# Mutating a minibinder against RuvC

The target was the crossover junction endodeoxyribonuclease RuvC from Alphaproteobacteria.

Target sequence: MTENLILGIDPGLKNTGWGVINSFKNKESYLSHGVIKTSSKDNLGQRLFSIFSGVTKLTQEYKPSFISVEKIFSNINPESTLKLGKARGIIFLVAAMYKIRITEYSPNCVKKNLTGYGHASKFQIIEMIKRLYPEVGLIEDNAADALAVATCHSMQTQHKVKI

Starting binder sequence: QSDHERFMERYFRRNPGAIGRLLRRARRAVRAGRSREARRLIRRLWRSARPRPEDIDAHVVIFLIRREFLRRAAAAAQ

A model of the two together, with the target as the first chain:
């Protein structure tokens, strides 16, 4: 019953967070998380290739039914937006290669899903993830955000009833 | 029996005040299948009676109650 695995991704050129949950019988259970890191000393192509290779390995290992990714936040400065766009493009490429459905969620949607607040703090998101998935132990912000977007996807897609 | 159920029971024991009572009522309504009451109480917790942002445990309990409500509603539909 692992067919409904969700791979959440928090893209970033330097740090790409990832998390895998199993969405079984309308219950989320944790499988794994991590961060794909790249060096600022590598050229852009090499850094993007590292992200591509890491995400490809994850899709091959977990064979997720869905990839969930956070939307670019429009009020981020242009340089950060460009870097996020480059890293995000890689995620979409991998999803297309393996014919995995990919869905985007705004940061506000993810936060509201977890806390009821569209403007919840990063600290609140991390602390909620640690309580929902106590197995994570020490977790980096990017990986916690990745688990949050995967959790948002599970809640949004498993139920046809709205509250 | 689950870790999440134990988390909620510990929360209710430690939080007998108004928010804790409201959360307990919502959970009971969900477990009893009182769908209209459950929906109303969950909506109230999201709007007028919402816990403070720093009360992380309360928000976890709300999330778990919402999840159970949606699970039961989905099961009832098919």
């Amino acid at each position: 019953m692992t067919e409904n695995l969700i791979l959440g991704i928090d893209p970033g050129l330097k740090n790409t967070g990832w998390g895998v949950i199993n969405s079984f019988k309308n219950k989320e259970s944790y499988l794994s998380h991590g961060v794909i890191k790249t060096s600022s000393k590598d050229n852009l192509g090499q850094r993007l290739f590292s992200i591509f290779s890491g995400v490809t390995k994850l899709t091959q290992e977990y064979k997720p039914s869905f990839i969930s990714v956070e939307k670019i936040f429009s009020n981020i400065n242009p340089e950060s937006t460009l870097k996020l766009g480059k890293a995000r493009g890689i995620i979409f490429l991998v999803a297309a290669m393996y014919k995995i459905r990919i869905t985007e969620y705004s940061p506000n949607c993810v936060k509201k899903n977890l806390t009821g607040y569209g403007h919840a703090s990063k600290f609140q998101i991390i602390e909620m993830i640690k309580r929902l998935y106590p197995e994570v132990g020490l977790i980096e912000d990017n990986a916690a955000d990745a688990l949050a977007v995967a959790t948002c996807h599970s809640m949004q897609t498993q139920h046809k009833v709205k509250i | 029996q689950s870790d999440h159920e134990r988390f909620m029971e510990r929360y209710f024991r430690r939080n007998p005040g108004a928010i804790g009572r409201l959360l307990r009522r919502a959970r009971r309504a969900v477990r009893a299948g009182r769908s209209r009451e459950a929906r109303r109480l969950i909506r109230r917790l999201w709007r007028s009676a919402r816990p403070r942002p720093e009360d992380i445990d309360a928000h976890v309990v709300i999330f778990l109650i919402r999840r159970e409500f949606l699970r039961r509603a989905a099961a009832a539909a098919q």

All structures and changes in binding described here were computed, and none was measured in the laboratory.

## Step 1: R52E/I56S/R66K/L70R

On binder helix 4, I56 lay against target Q124, E127, M128 and R131. R66 hydrogen-bonded to the backbone of target N113, and L70 met target H159, V161 and I163. R52, in the preceding loop, had no lasting partner.

The combination was predicted to be strongly unfavorable and was discarded. S56 and R70 only grazed the target, and K66 lacked the hydrogen bond. Lost nonpolar packing probably contributed, although no single mutation could be blamed.

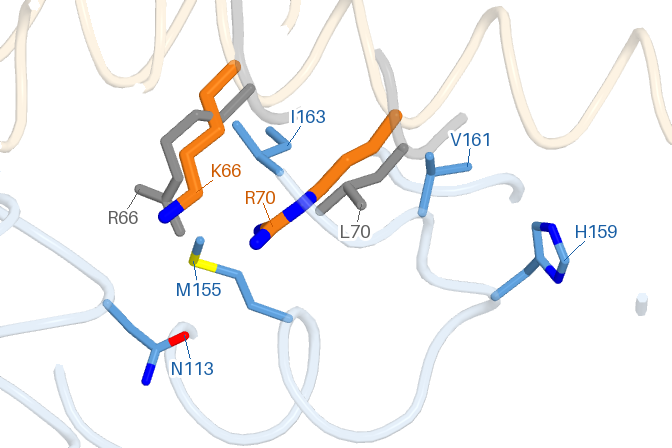
L70R and R66K near target N113, H159, V161 and I163, with old side chains gray, new ones orange and target residues blue. Only one of the repeated predictions is pictured each time, with dashes for its possible hydrogen bonds; some don't hold up in repeat predictions, and the text doesn't count them.

## Step 2: H4Q/R43G/F63Q/R67Q

On helix 4, F63 sat among target L114, L132, T151 and M155, and R67 formed a salt bridge with target E28. H4, on helix 1, bonded to the backbone of target L132, while R43, on helix 3, touched target I163.

Relative to the running best, these mutations greatly weakened the predicted association and were dropped. Q4 still bonded to the target backbone, but G43 made little contact, Q63 reached only target M128 and L132, and Q67 had no salt bridge. Losing both the aromatic ring and the charge pair was a plausible cause.

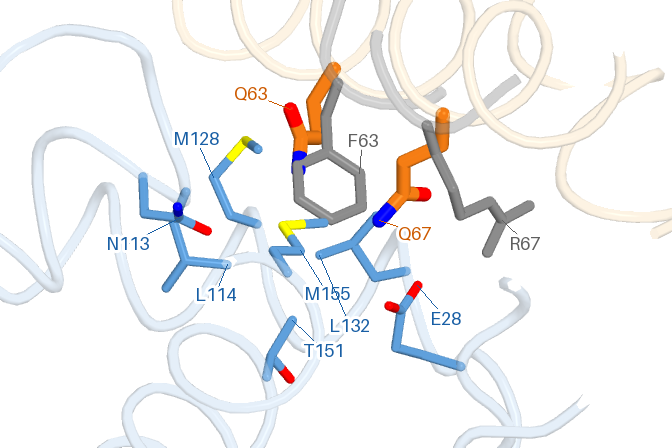
F63Q and R67Q beside target E28, L114, L132, T151 and M155.

## Step 3: E54Q

E54, in the loop before helix 4, brushed target Q124. By the prediction, E54Q probably made no difference to binding, and it was not kept. Q54 had no persistent contact, suggesting that the charge at this peripheral position mattered little.

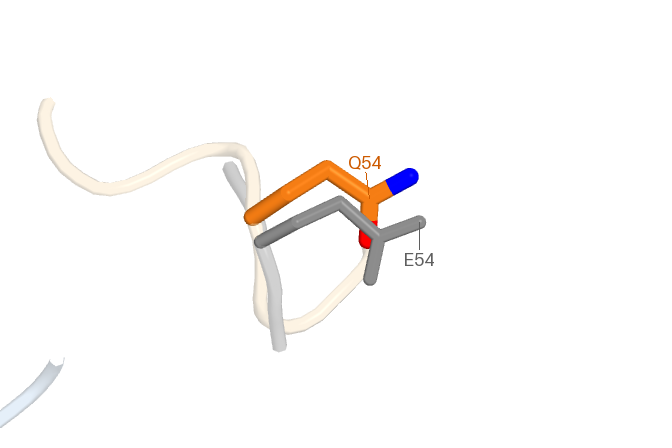
E54Q, with no target residue near enough to be drawn.

## Step 4: L70K

L70, late in helix 4, rested on target H159, V161 and I163. Lysine had no appreciable predicted effect, so leucine stayed. K70 still met target H159 and I163, perhaps because its methylene chain could stand in for leucine while its charge remained in water.

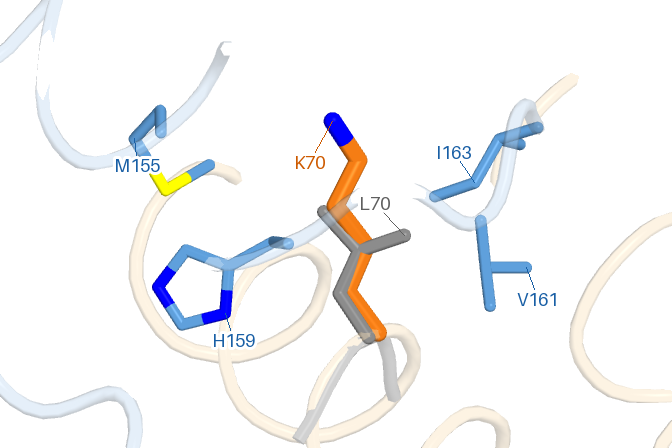
L70K with target M155, H159, V161 and I163.

## Step 5: F69L

The neighboring F69 touched target I163. Relative to the running best, F69L left the modelled association about the same and was not adopted. Target I163 lost its packing with binder positions 42, 69 and 70, and binder R39 lost its bond to the backbone of target K162. These contacts with the target's C-terminal tail apparently contributed little.

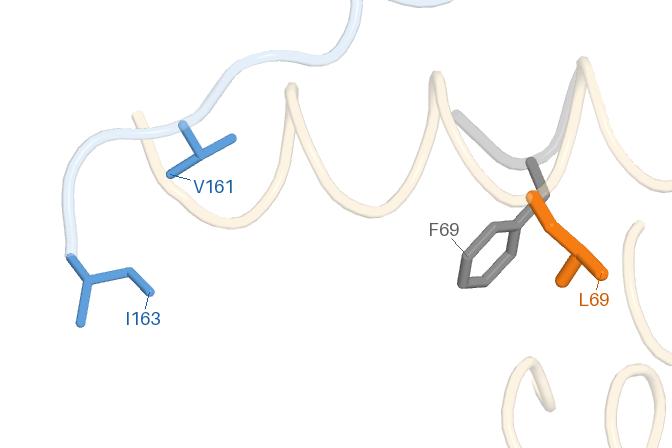
F69L near target V161 and I163.

## Step 6: H59F

H59, on helix 4, hydrogen-bonded to the backbone of target T115 and leaned on target M128. The prediction indicated that H59F probably improved binding, and this design became the running best.

F59 nestled against target T115, Y117, Q124 and M128, while binder V60 and L64 gained contact with target L132. Broader packing by a ring that is easier to remove from water seems to have outweighed the lost hydrogen bond.

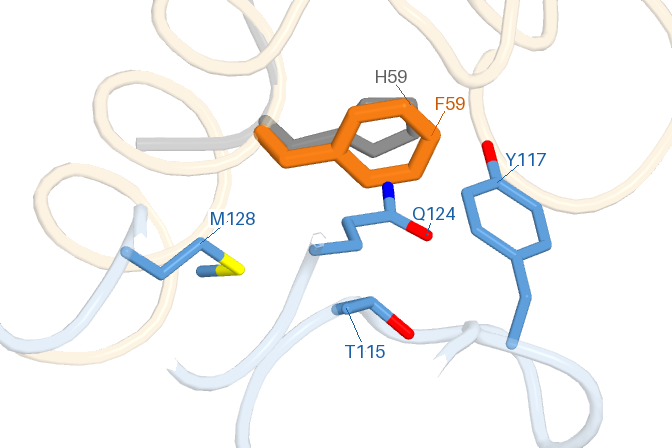
H59F among target T115, Y117, Q124 and M128.

## Step 7: R43K/F59W/R66K/R67N

F59 lay against target T115, Y117, Q124 and M128, while binder R43, R66 and R67 engaged target I163, N113 and E28, respectively. Their joint replacement was computed to be unfavorable and was rejected.

W59 retained only target T115 and Y117. K43 kept its contact, K66 lost the backbone bond, and N67 exchanged the salt bridge for hydrogen bonds to target E28 and H159. Tryptophan may have been too bulky to reach the same seat, but its effect was not isolated.

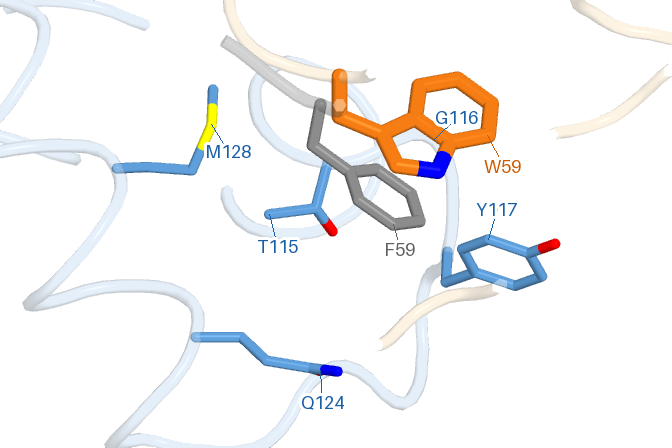
F59W with target T115, G116, Y117, Q124 and M128.

## Step 8: R67L

R67, on helix 4, paired with target E28 and lay along target M155. Relative to the running best, R67L sharply weakened the predicted association, so arginine stayed.

L67 scarcely reached either partner, and binder V60 lost contact with target L132. This single mutation suggested that the position needed a long, positively charged side chain to meet the target's carboxylate.

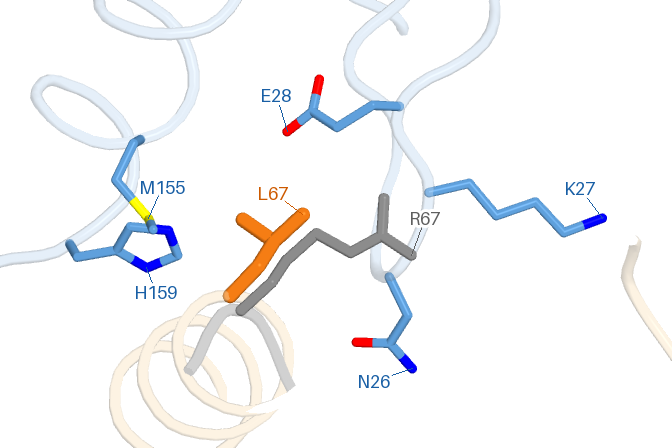
R67L near target N26, K27, E28 and M155.

## Step 9: I56L

I56, early in helix 4, fitted against the target helix bearing Q124, E127, M128 and R131. As modelled, I56L probably impaired binding severely, and it was discarded.

L56 no longer reached target M128, and binder V60 and L64 both lost their packing with target L132. Because the two amino acids are isomers, shape was the likely cause: isoleucine's branch near the backbone may have let the helices seat more closely.

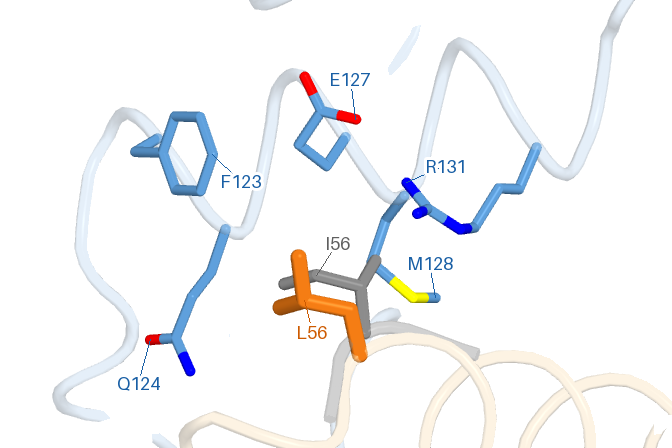
I56L against target Q124, E127, M128 and R131.

## Step 10: R71D

R71, toward the end of helix 4, touched N26 in a target loop. Reversing its charge had essentially no predicted effect, and the mutation was not retained. D71 still touched target N26, a neutral partner that presumably demanded neither charge. Binder R43 and L70 lost contact with target I163, again at little apparent cost.

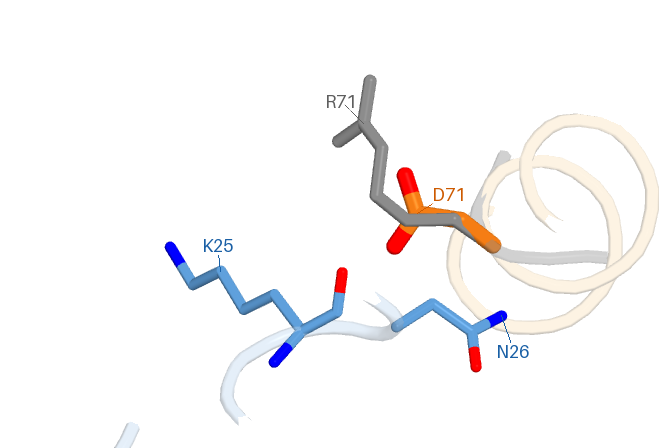
R71D beside target K25 and N26.

## Step 11: L64I

L64, midway along helix 4, contacted target L132. Relative to the running best, L64I did not noticeably alter the computed association, so leucine remained. I64 only skimmed its partner, and binder R66 lost its bond to target N113, while binder W46 and R67 gained contacts with target N113 and N26, respectively. These small shifts may have balanced out.

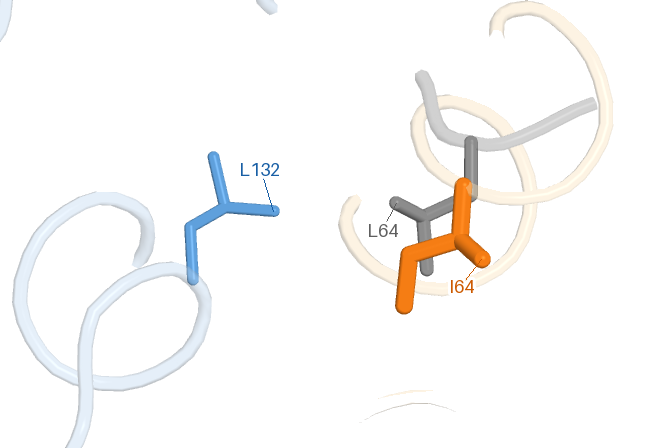
L64I next to target L132.

## Step 12: I56F/D57P/V60I/F63Y

All four positions lay on helix 4. I56 and V60 both met target M128 and R131, D57 formed a salt bridge with target R131, and F63 occupied the patch around target L114 and L132.

By the prediction, the set probably impaired binding greatly, and it was dropped. The binder could not be placed reliably on the target, so no new contacts could explain the result. Proline cannot form the salt bridge, and the larger side chains might have crowded the interface, but both ideas remained conjecture.

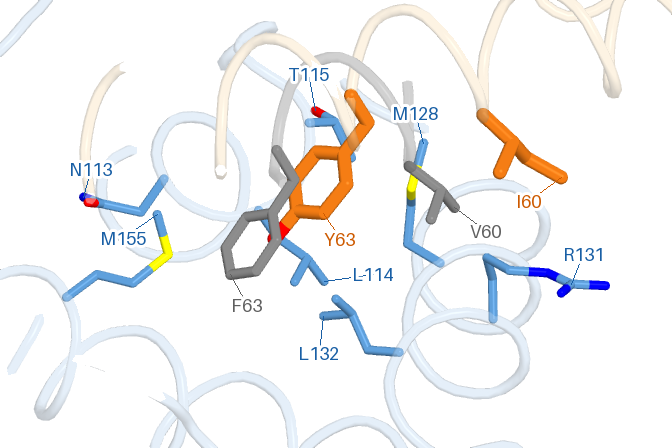
F63Y and V60I with target L114, M128, R131, L132 and M155.

## Step 13: D3Y

D3, on helix 1, made only glancing contact with target P134. D3Y was predicted to be favorable and joined H59F in the running best.

Y3 lay against target P134 and hydrogen-bonded to the backbone of target R131. Elsewhere, binder W46 and L70 gained contact with target Y117 and M155, respectively, while V60 lost target L132. Aromatic rings pack well against proline, so tyrosine probably extended the interface at an underused edge.

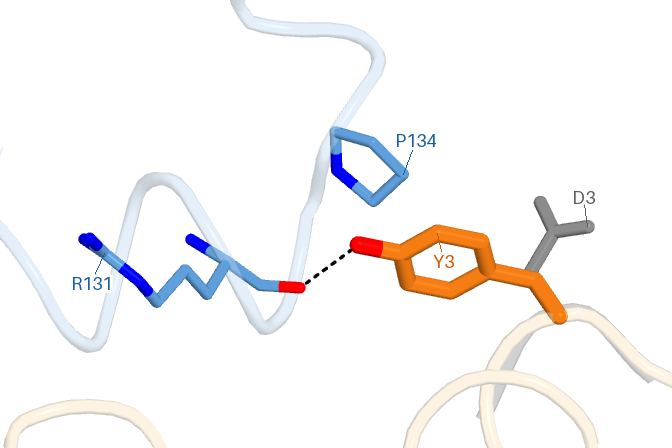
D3Y beside target R131 and P134.

## Step 14: R67K

In the running best, R67 paired with target E28 and also met target N26, K27 and M155. Relative to that design, R67K left the predicted association essentially unchanged and was not carried forward.

K67 preserved the salt bridge, touched target M155 and bonded to the backbone of target N26. Taken with R67L, this implied that charge and reach mattered more than arginine's particular head group.

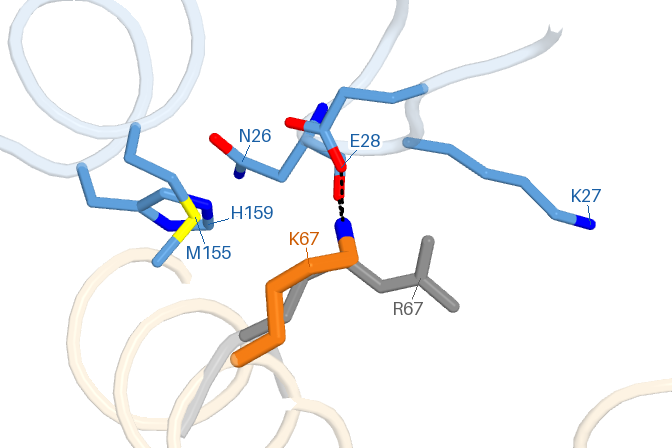
R67K near target N26, K27, E28 and M155.

## Step 15: F59E

The ring of F59, on helix 4, rested against target T115, Y117 and M128. As computed, F59E probably impaired binding, and phenylalanine was kept.

E59 still met target T115 and M128, but both it and binder W46 lost target Y117. The likely penalty came from giving up aromatic packing and placing a carboxylate in a partly nonpolar site without a compensating charge.

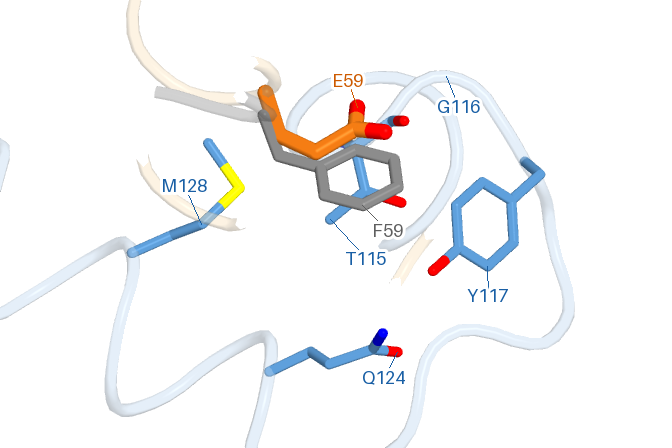
F59E among target T115, Y117, Q124 and M128.

## Step 16: Y3G/R50K/V60I/L64D

Y3 engaged target R131 and P134, and V60 met target M128 and R131. R50, on helix 3, and L64, on helix 4, lightly touched target Y117 and L132, respectively. The combination was predicted to be highly unfavorable and was set aside.

K50 and I60 packed against the same partners, but G3 and D64 had no stable contact. Binder H4 and F7 lost their hold on target L132 and R131, and I56 lost target M128. Release of helix 1 may explain part of the decline, though the mutations' effects could not be separated.

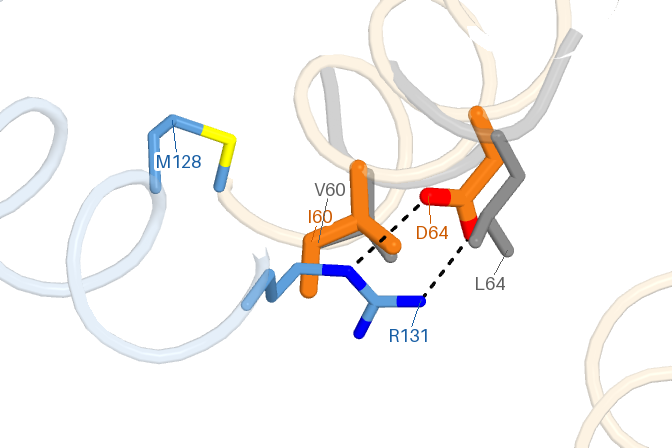
V60I and L64D near target M128 and R131, with the old binder superposed on the new pose.

## Step 17: M8Q/W46Y/A58L/A74R

W46, on helix 3, covered target T115, G116 and Y117, and A74, late in helix 4, just reached target Q158. M8 on helix 1 and A58 on helix 4 had no consistent target contact.

Relative to the running best, the set strengthened the predicted association, and all four mutations were kept. R74 lay along target Q158 and bonded to its backbone, Y46 retained target T115 and G116, and Q8 and L58 stayed off the target. Binder R39 and P53 lost their hydrogen bonds to the target. Arginine's longer reach was a plausible source of the gain, but the other mutations may have contributed.

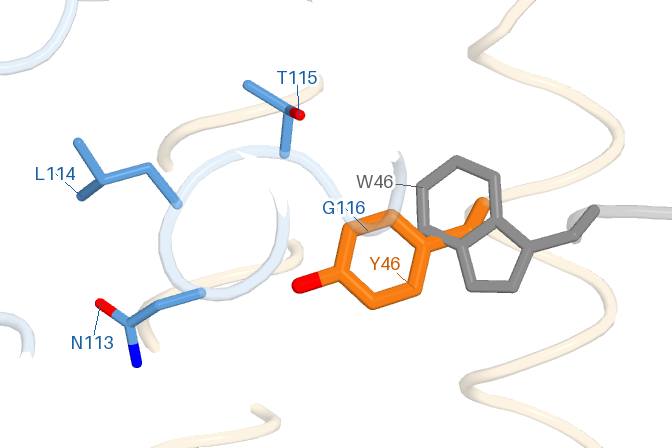
W46Y near target N113, L114, T115 and G116, with the old binder superposed on the new pose.

## Step 18: I56D

I56 still sat against target Q124, E127, M128 and R131. According to the prediction, I56D probably impaired binding, and it was rejected.

D56 formed a salt bridge with target R131, but it lost target Q124 and M128 and lay close to the negative charge of target E127. The new ion pair apparently could not repay the repulsion and lost packing.

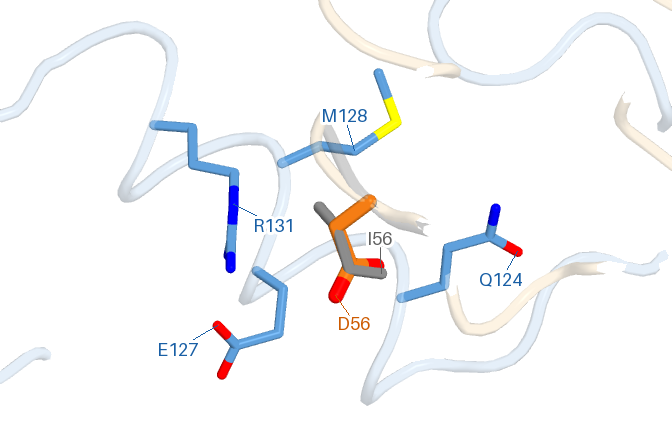
I56D against target Q124, E127, M128 and R131.

## What RuvC wants from a binder

The best design overall came from step 17 and carried D3Y/M8Q/W46Y/A58L/H59F/A74R. It was predicted to bind far better than the starting design, with a confidently modelled interface.

Final binder sequence: QSYHERFQERYFRRNPGAIGRLLRRARRAVRAGRSREARRLIRRLYRSARPRPEDIDLFVVIFLIRREFLRRARAAAQ

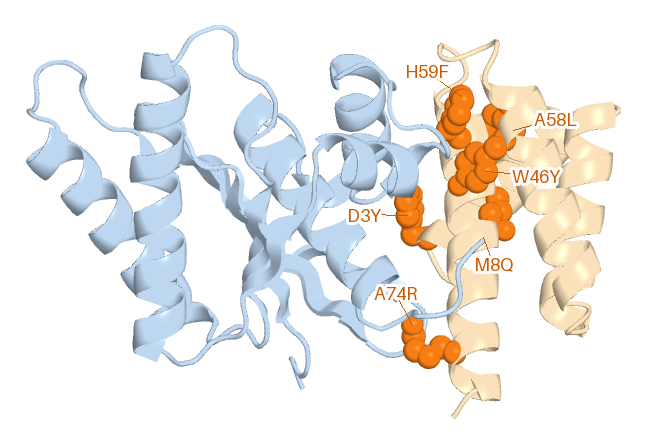
The final complex, with the target pale blue, the binder pale orange and side chains that differ from the start as orange spheres.

The predictions favored a closely fitted nonpolar face on binder helix 4. Position 56 did best with isoleucine against target M128 and its neighbors, and position 59 with phenylalanine against target T115, Y117 and M128. Position 67 called for arginine or lysine opposite target E28. Binder D57, V60, F63 and R66 completed this face, although they were changed only in groups and their individual importance remained uncertain.

At the edges, the predictions favored tyrosine at position 3 against target P134 and, less certainly, arginine at position 74 against target Q158. Binder positions 54, 64, 69, 70 and 71 each tolerated the single mutation tried.

The predictions argued against leucine or aspartate at position 56, glutamate at 59, leucine at 67, and changing several central residues at once. At the center of this interface, they favored nonpolar side chains of the right shape, even over alternatives that offered a hydrogen bond or a salt bridge.